A nanobody against proteinase inhibitor I13

The surface that this nanobody covers on proteinase inhibitor I13, from Eucalypteae, consists mostly of loops, with small contributions from helix and strand. It mixes charged side chains with aromatic and aliphatic ones. The structures and binding effects described here are computed rather than measured, and they may be mistaken.

Target, possibly one domain of the protein: MGDITKHPYPPCYNGRLCDSRECCFDSKDRVRVEWPELVGQNGEKAKAVIEKDNAYVTVILIRVKKEIGFTDFCCNRVYVWIDEKGNVFQMPLVG

Starting nanobody: DVQLVESGGGLVQPGGSLRLSCAASESISTLDMLAWYRQGPGEQRELVAVILGKDLEAYADSVKGRFTISRDNAKNMVYLLMSNLRPEDTAVYYCNRNQRRPWGQGTQVTVSS

This is the structural model for those sequences.
């Protein structure tokens, strides 16, 4: 394991304590928490960029379906929503 | 910070319909993740509906087929059309952009006979 602070599936807060991206990373966290420039890019490439930019997160690529598969908020996760072509179509955000 | 003000809640009978509105203080973009959440008594806030990208809609299983999220970018509005309401839909409903603070005060929906 290269990064001691990174987990294969992140520990989510028990929901109540973290209701927005701001509560995951205070002003002392000098890592990125959003990637507007990656919209339109290949999802696998975006995953690599994101995980390099923020050592605390794991990217999960999600092919768009019409149903939400999650309802929690995780400070060490970034969902990257990809279309049928594998391209990012939603701004990646920590959470 | 974008301010979001929810409205349109109220008391409705089971099987009824209600449209919630959310007014944003700034322009909303097709890149924004626009969402409705709800929080029942003593429960955590849960994601109910989201608009992804330009106009792809996704829903929690508990509301799929009954709720519809939409937006009107010209008016800076996000909507949640709720149909066939059930008592378990009773909650304070919040809209949100990009999972950022501040959260609004929400709008109460009560489904009761």
């Amino acid at each position: 394991m290269g990064d001691i602070t990174k987990h294969p599936y992140p520990p989510c807060y028990n929901g109540r304590l973290c209701d927005s991206r701001e509560c995951c990373f205070d002003s002392k966290d000098r890592v990125r928490v959003e990637w507007p420039e990656l919209v339109g890019q290949n999802g696998e490439k975006a995953k690599a960029v994101i995980e390099k930019d923020n050592a605390y997160v794991t990217v999960i690529l999600i092919r768009v379906k019409k149903e939400i598969g999650f309802t929690d908020f995780c400070c060490n996760r970034v969902y990257v929503w990809i279309d049928e072509k594998g391209n990012v179509f939603q701004m990646p955000l920590v959470g | 910070d974008v301010q979001l003000v929810e409205s349109g809640g109220g008391l409705v009978q089971p099987g009824g319909s209600l449209r919630l509105s959310c007014a944003a203080s700034e322009s909303i973009s097709t890149l924004d993740m626009l969402a409705w959440y709800r929080q029942g008594p003593g429960e955590q806030r849960e994601l109910v509906a989201v608009i992804l990208g330009k106009d792809l809609e996704a829903y929690a299983d508990s509301v799929k087929g009954r709720f519809t999220i939409s937006r009107d970018n010209a008016k800076n509005m996000v909507y949640l059309l709720m149909s066939n309401l059930r008592p378990e839909d009773t909650a304070v409903y919040y809209c949100n952009r990009n999972q950022r603070r501040p959260w609004g005060q929400g709008t109460q929906v009560t489904v009761s006979s």

Numbering is sequential along each chain rather than by an antibody scheme. The binder's CDR2 loop lies against target I68, W81, F89 and Q90, and its CDR3 against target R21, E22 and F73. Each variant is compared with the baseline, the best design so far. All substitutions are in the binder.

Together, Y59L in the CDR2 region and N98D in CDR3 are predicted to destabilize the complex greatly. Y59 makes a backbone hydrogen bond with target I68, while N98 bonds through backbone to target R21 and touches L93. The variant cannot be placed reliably, and neither substitution can be singled out.

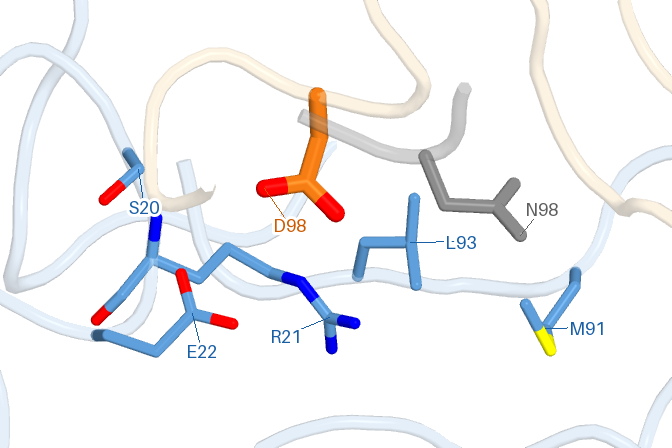
N98D overlaid on the baseline pose near target R21, E22 and L93, with the old side chain gray, the new one orange and target residues blue. The close-ups each come from a single predicted structure, whose polar contacts are dashed; the text goes by what most predictions agree on, which may be fewer bonds.

The CDR3 pair Q99K and R101G is expected to give a much weaker binder. Q99 rests against target F73 and pairs with the R21 backbone, and R101 contacts target E22. Adding a charge beside an aromatic ring and removing a long side chain could both be costly, but the variant's position is too uncertain to tell.

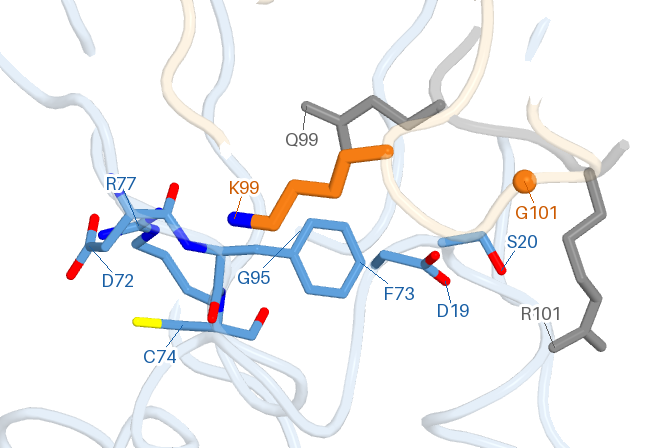
Q99K and R101G overlaid on the baseline pose near target D19, S20 and F73.

With L52V in CDR2, the nanobody is predicted to bind more weakly. L52 nestles against target W81, F89 and Q90. Valine is also hydrophobic but shorter, so it may not reach these rings, although its placement is uncertain.

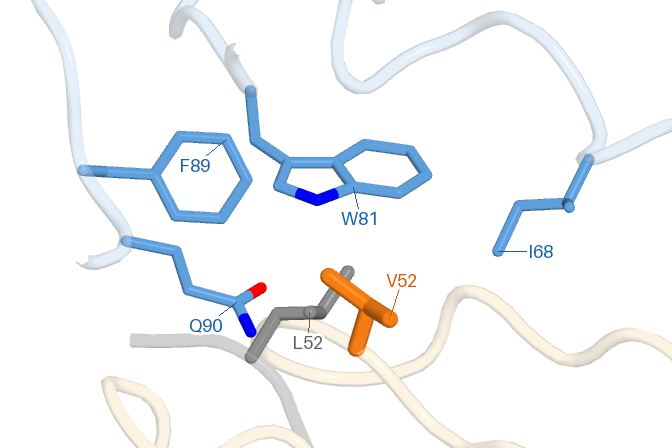
L52V beside target W81, F89 and Q90.

Combining L31I in CDR1 with L56Y in CDR2 is predicted to destabilize the complex severely. L31 touches target V39 and makes a backbone hydrogen bond to Q90, while L56 lies against target V64 and F89. Altered branching or added bulk might spoil the fit, but no dependable arrangement emerges.

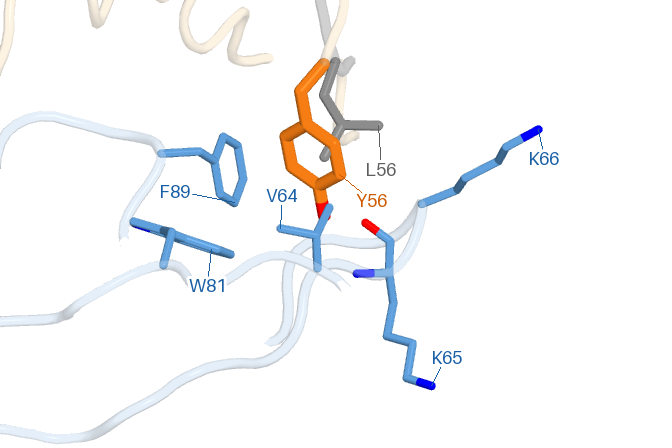
L56Y overlaid on the baseline pose near target V64, K65 and F89.

The L52E variant is expected to be a far weaker binder. Its docking is unresolved, but replacing leucine with a carboxylate beside target W81 and F89 would probably strip water from a charge with little compensation.

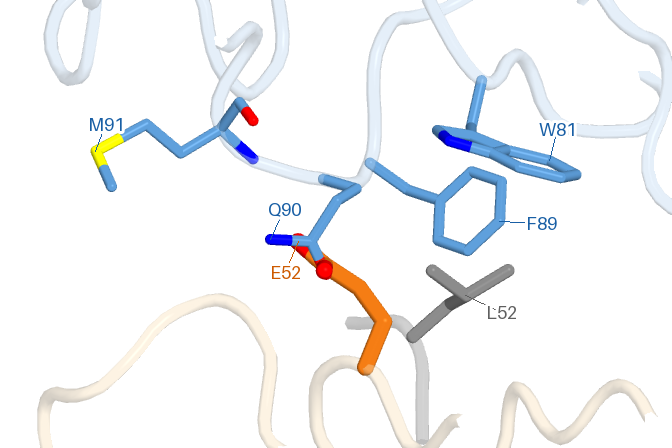
L52E overlaid on the baseline pose near target W81, F89 and Q90.

D32T, in CDR1, is predicted to bind much more weakly. D32 only grazes target Q90, and the variant has no trustworthy placement, so the contacts do not explain the loss.

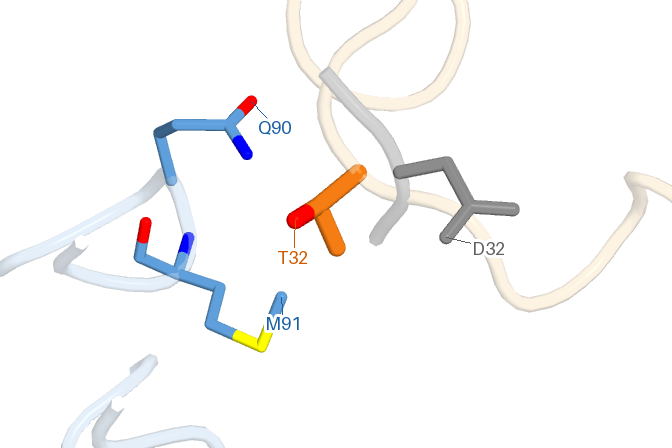
D32T overlaid on the baseline pose near target Q90 and M91.

Introducing L52W and R100W together is predicted to destabilize the complex greatly. The large indoles replace the leucine against target W81 and F89 and a CDR3 arginine touching target R21 and E22. Crowding at either site is plausible, though the model settles on no clear orientation.

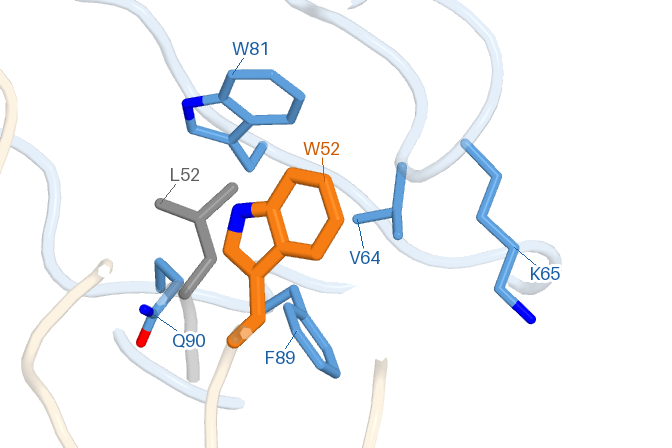
L52W beside target V64, W81 and F89.

Q99Y is predicted to stabilize the complex. The tyrosine keeps glutamine's backbone bond with target R21 and its contact with F73, and also reaches target G95. Nearby, binder R101 gains contact with target S20. A broad ring probably covers this patch better than a flexible amide does. This variant becomes the baseline.

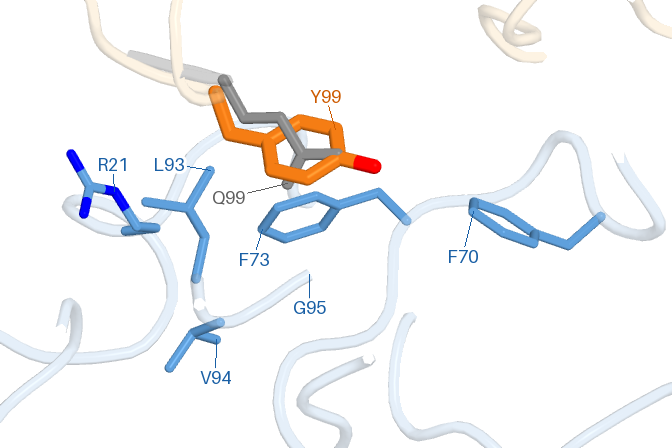
Q99Y beside target R21, F73 and G95.

A much weaker binder is expected from G53R with R101Y. G53 in CDR2 makes a backbone hydrogen bond to target Q90, where a long side chain may not fit, and R101 now hydrogen-bonds to target S20. With the variant's placement in doubt, either change could be responsible.

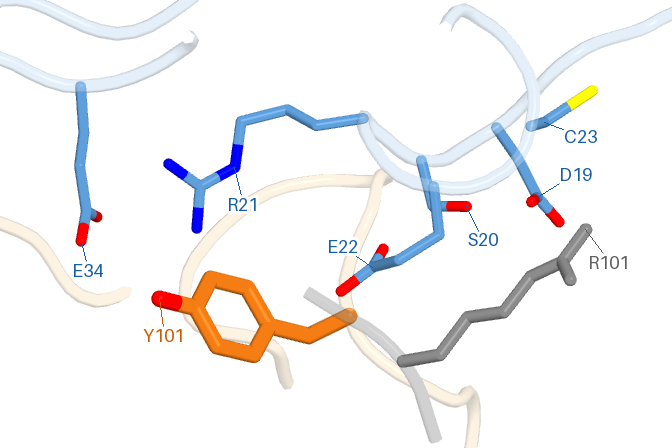
R101Y overlaid on the baseline pose near target D19, S20 and E22.

The R100Y variant is predicted to bind far more weakly. In this baseline, R100 sits close to the like charge of target R21 but forms a salt bridge with target E34. Tyrosine would remove both interactions. Its own contacts are uncertain, but the result suggests that the salt bridge outweighs the repulsion.

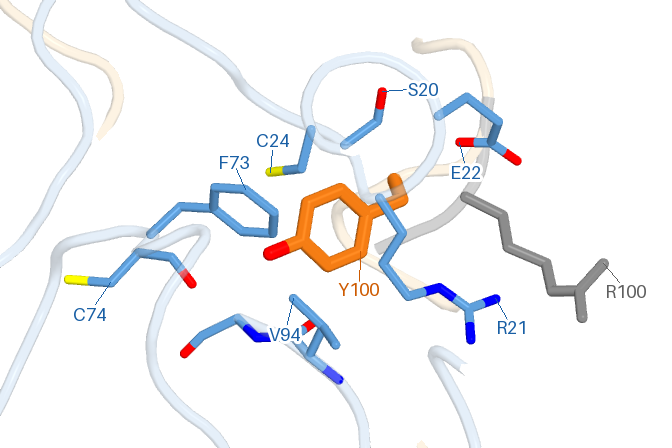
R100Y overlaid on the baseline pose near target R21, E22 and F73.

L52N is predicted to destabilize the complex markedly. Asparagine is about the size of leucine but polar, and it leaves target W81 and only brushes F89 and Q90. The binder shifts, losing the L47 backbone bond to target T71, the L56 contact with target V64 and the R101 contact with target S20. Position 52 thus appears to anchor the wider interface through both shape and hydrophobicity.

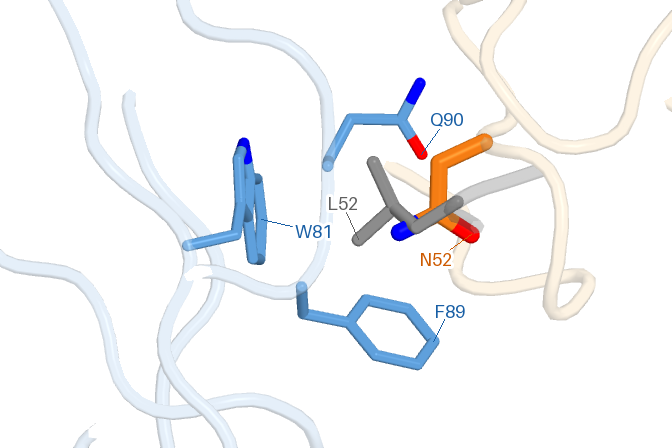
L52N beside target W81, F89 and Q90.

With Y59M and N98G together, the nanobody is predicted to bind much more tightly. M59 keeps the baseline's backbone bonds with target K66 and I68. G98 keeps the bond to target R21 but gives up the L93 contact. Elsewhere, framework E46 gains a hydrogen bond and close contact with target T71, and R101 meets target D19, while the backbone bonds from L31 to target Q90 and from Y99 to target R21 disappear. Glycine may let CDR3 settle differently, but the two effects cannot be separated. Both substitutions enter the baseline.

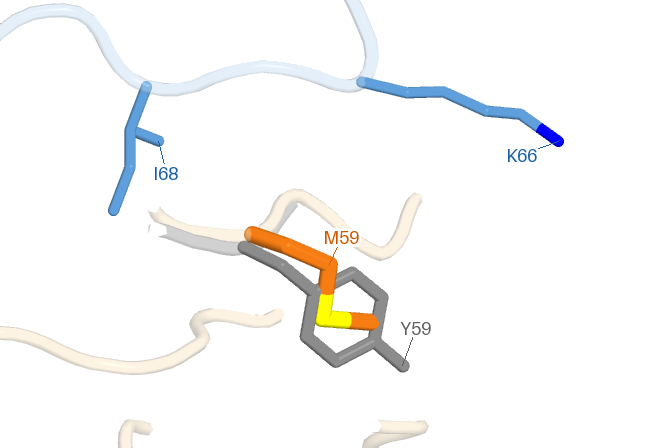
Y59M beside target K66 and I68.

R101D is expected to make a far weaker binder. R101 now lies against target D19 and S20 and forms a salt bridge with D19. Although the variant cannot be positioned with confidence, reversing the charge would likely turn that attraction into repulsion.

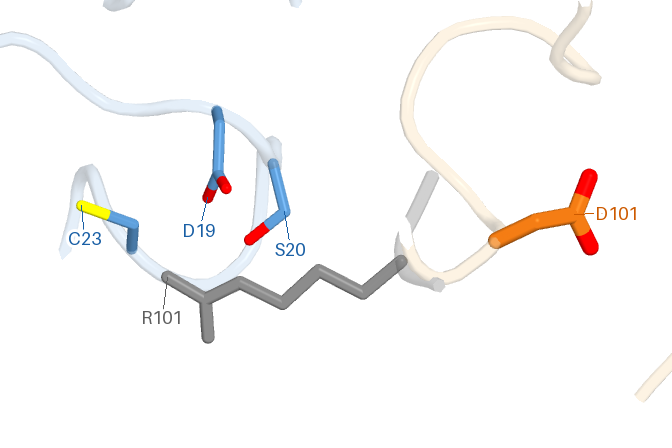
R101D overlaid on the baseline pose near target D19 and S20.

The pair Y99F and R101H is predicted to destabilize the complex substantially. Phenylalanine removes the hydroxyl from a ring touching target D19 and F73, and the shorter, mostly neutral histidine is a poor salt-bridge partner for D19. No reliable structure results, and the hydroxyl's own contribution remains unknown.

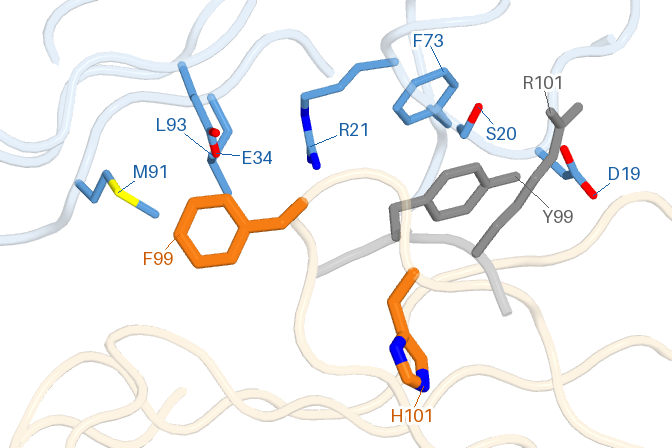
Y99F and R101H overlaid on the baseline pose near target D19, S20 and F73.

With R101P, the nanobody is predicted to bind much more weakly. Its orientation is unclear, but proline cannot form the salt bridge to target D19 and also constrains the backbone. Every replacement tried here removes arginine's long, positive side chain, which may be their shared weakness.

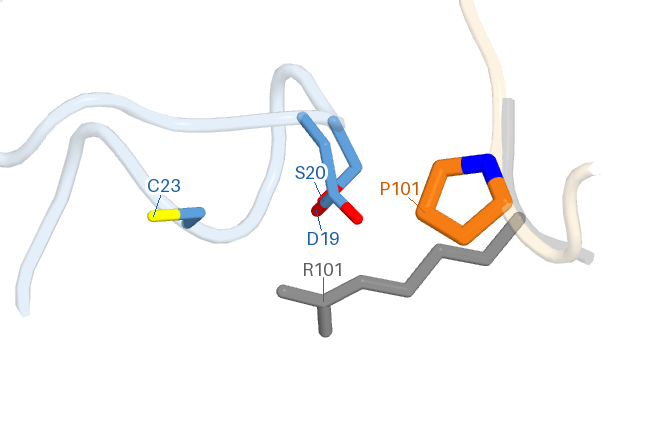
R101P overlaid on the baseline pose near target D19, S20 and C23.

The Y99K variant is expected to be a much weaker binder. Lysine might seem a good partner for target D19, but it gives up the flat ring against target F73 and brings a positive charge near target R21. These costs are inferred, since its docking is uncertain.

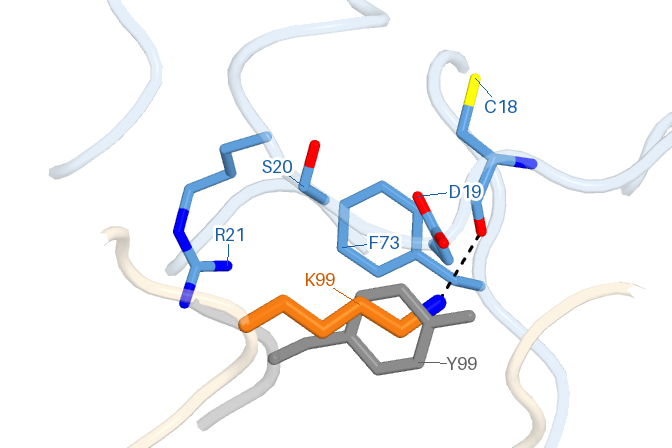
Y99K beside target D19, R21 and F73.

G98D is predicted to destabilize the complex greatly. Glycine's backbone bond to target R21 is lost, and aspartate makes no lasting target contact. The binder moves, separating E46 from target T71 and Y99 from target D19. Because asparagine is accommodated here in earlier baselines, the negative charge may matter as well as the added bulk.

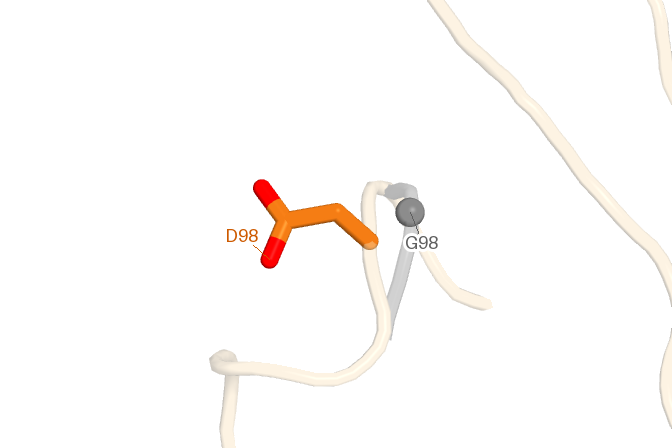
G98D, with the baseline binder overlaid on the variant's pose and no target residue near enough to draw.

The best design overall carries Y59M, N98G and Q99Y. It is predicted to bind much more tightly than the starting nanobody, and its interface is modelled with confidence.

Final nanobody: DVQLVESGGGLVQPGGSLRLSCAASESISTLDMLAWYRQGPGEQRELVAVILGKDLEAMADSVKGRFTISRDNAKNMVYLLMSNLRPEDTAVYYCNRGYRRPWGQGTQVTVSS

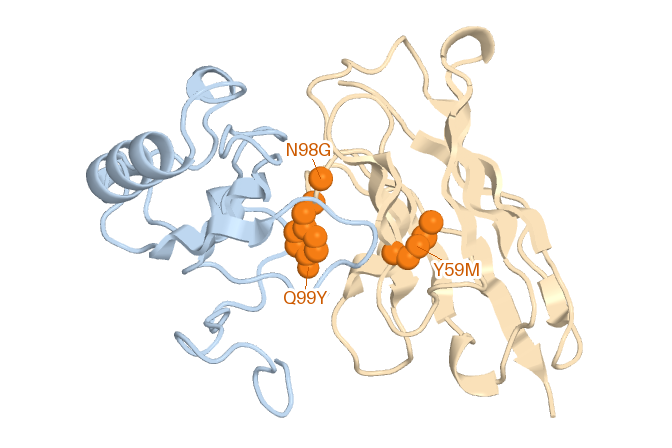
The final complex, with the target pale blue, the binder pale orange and the side chains that differ from the start shown as orange spheres.

The predictions favor a binder that grips both a hydrophobic patch and a charged one on this target. Against target W81 and F89, they favor leucine at binder position 52 over shorter, polar or charged residues. The best design also keeps L56 against target V64 and F89, and G53 bonded to target Q90. Backbone hydrogen bonds from binder positions 59 and 47 hold target K66, I68 and T71. Methionine at 59 and glycine at 98 are favored as a pair.

In CDR3, the predictions favor tyrosine at 99 against target F73, with arginines at 100 and 101 pairing with target E34 and D19. They disfavor aspartate at 98, lysine at 99 and replacement of either arginine. They also favor retaining binder D32, even though its contacts do not reveal why.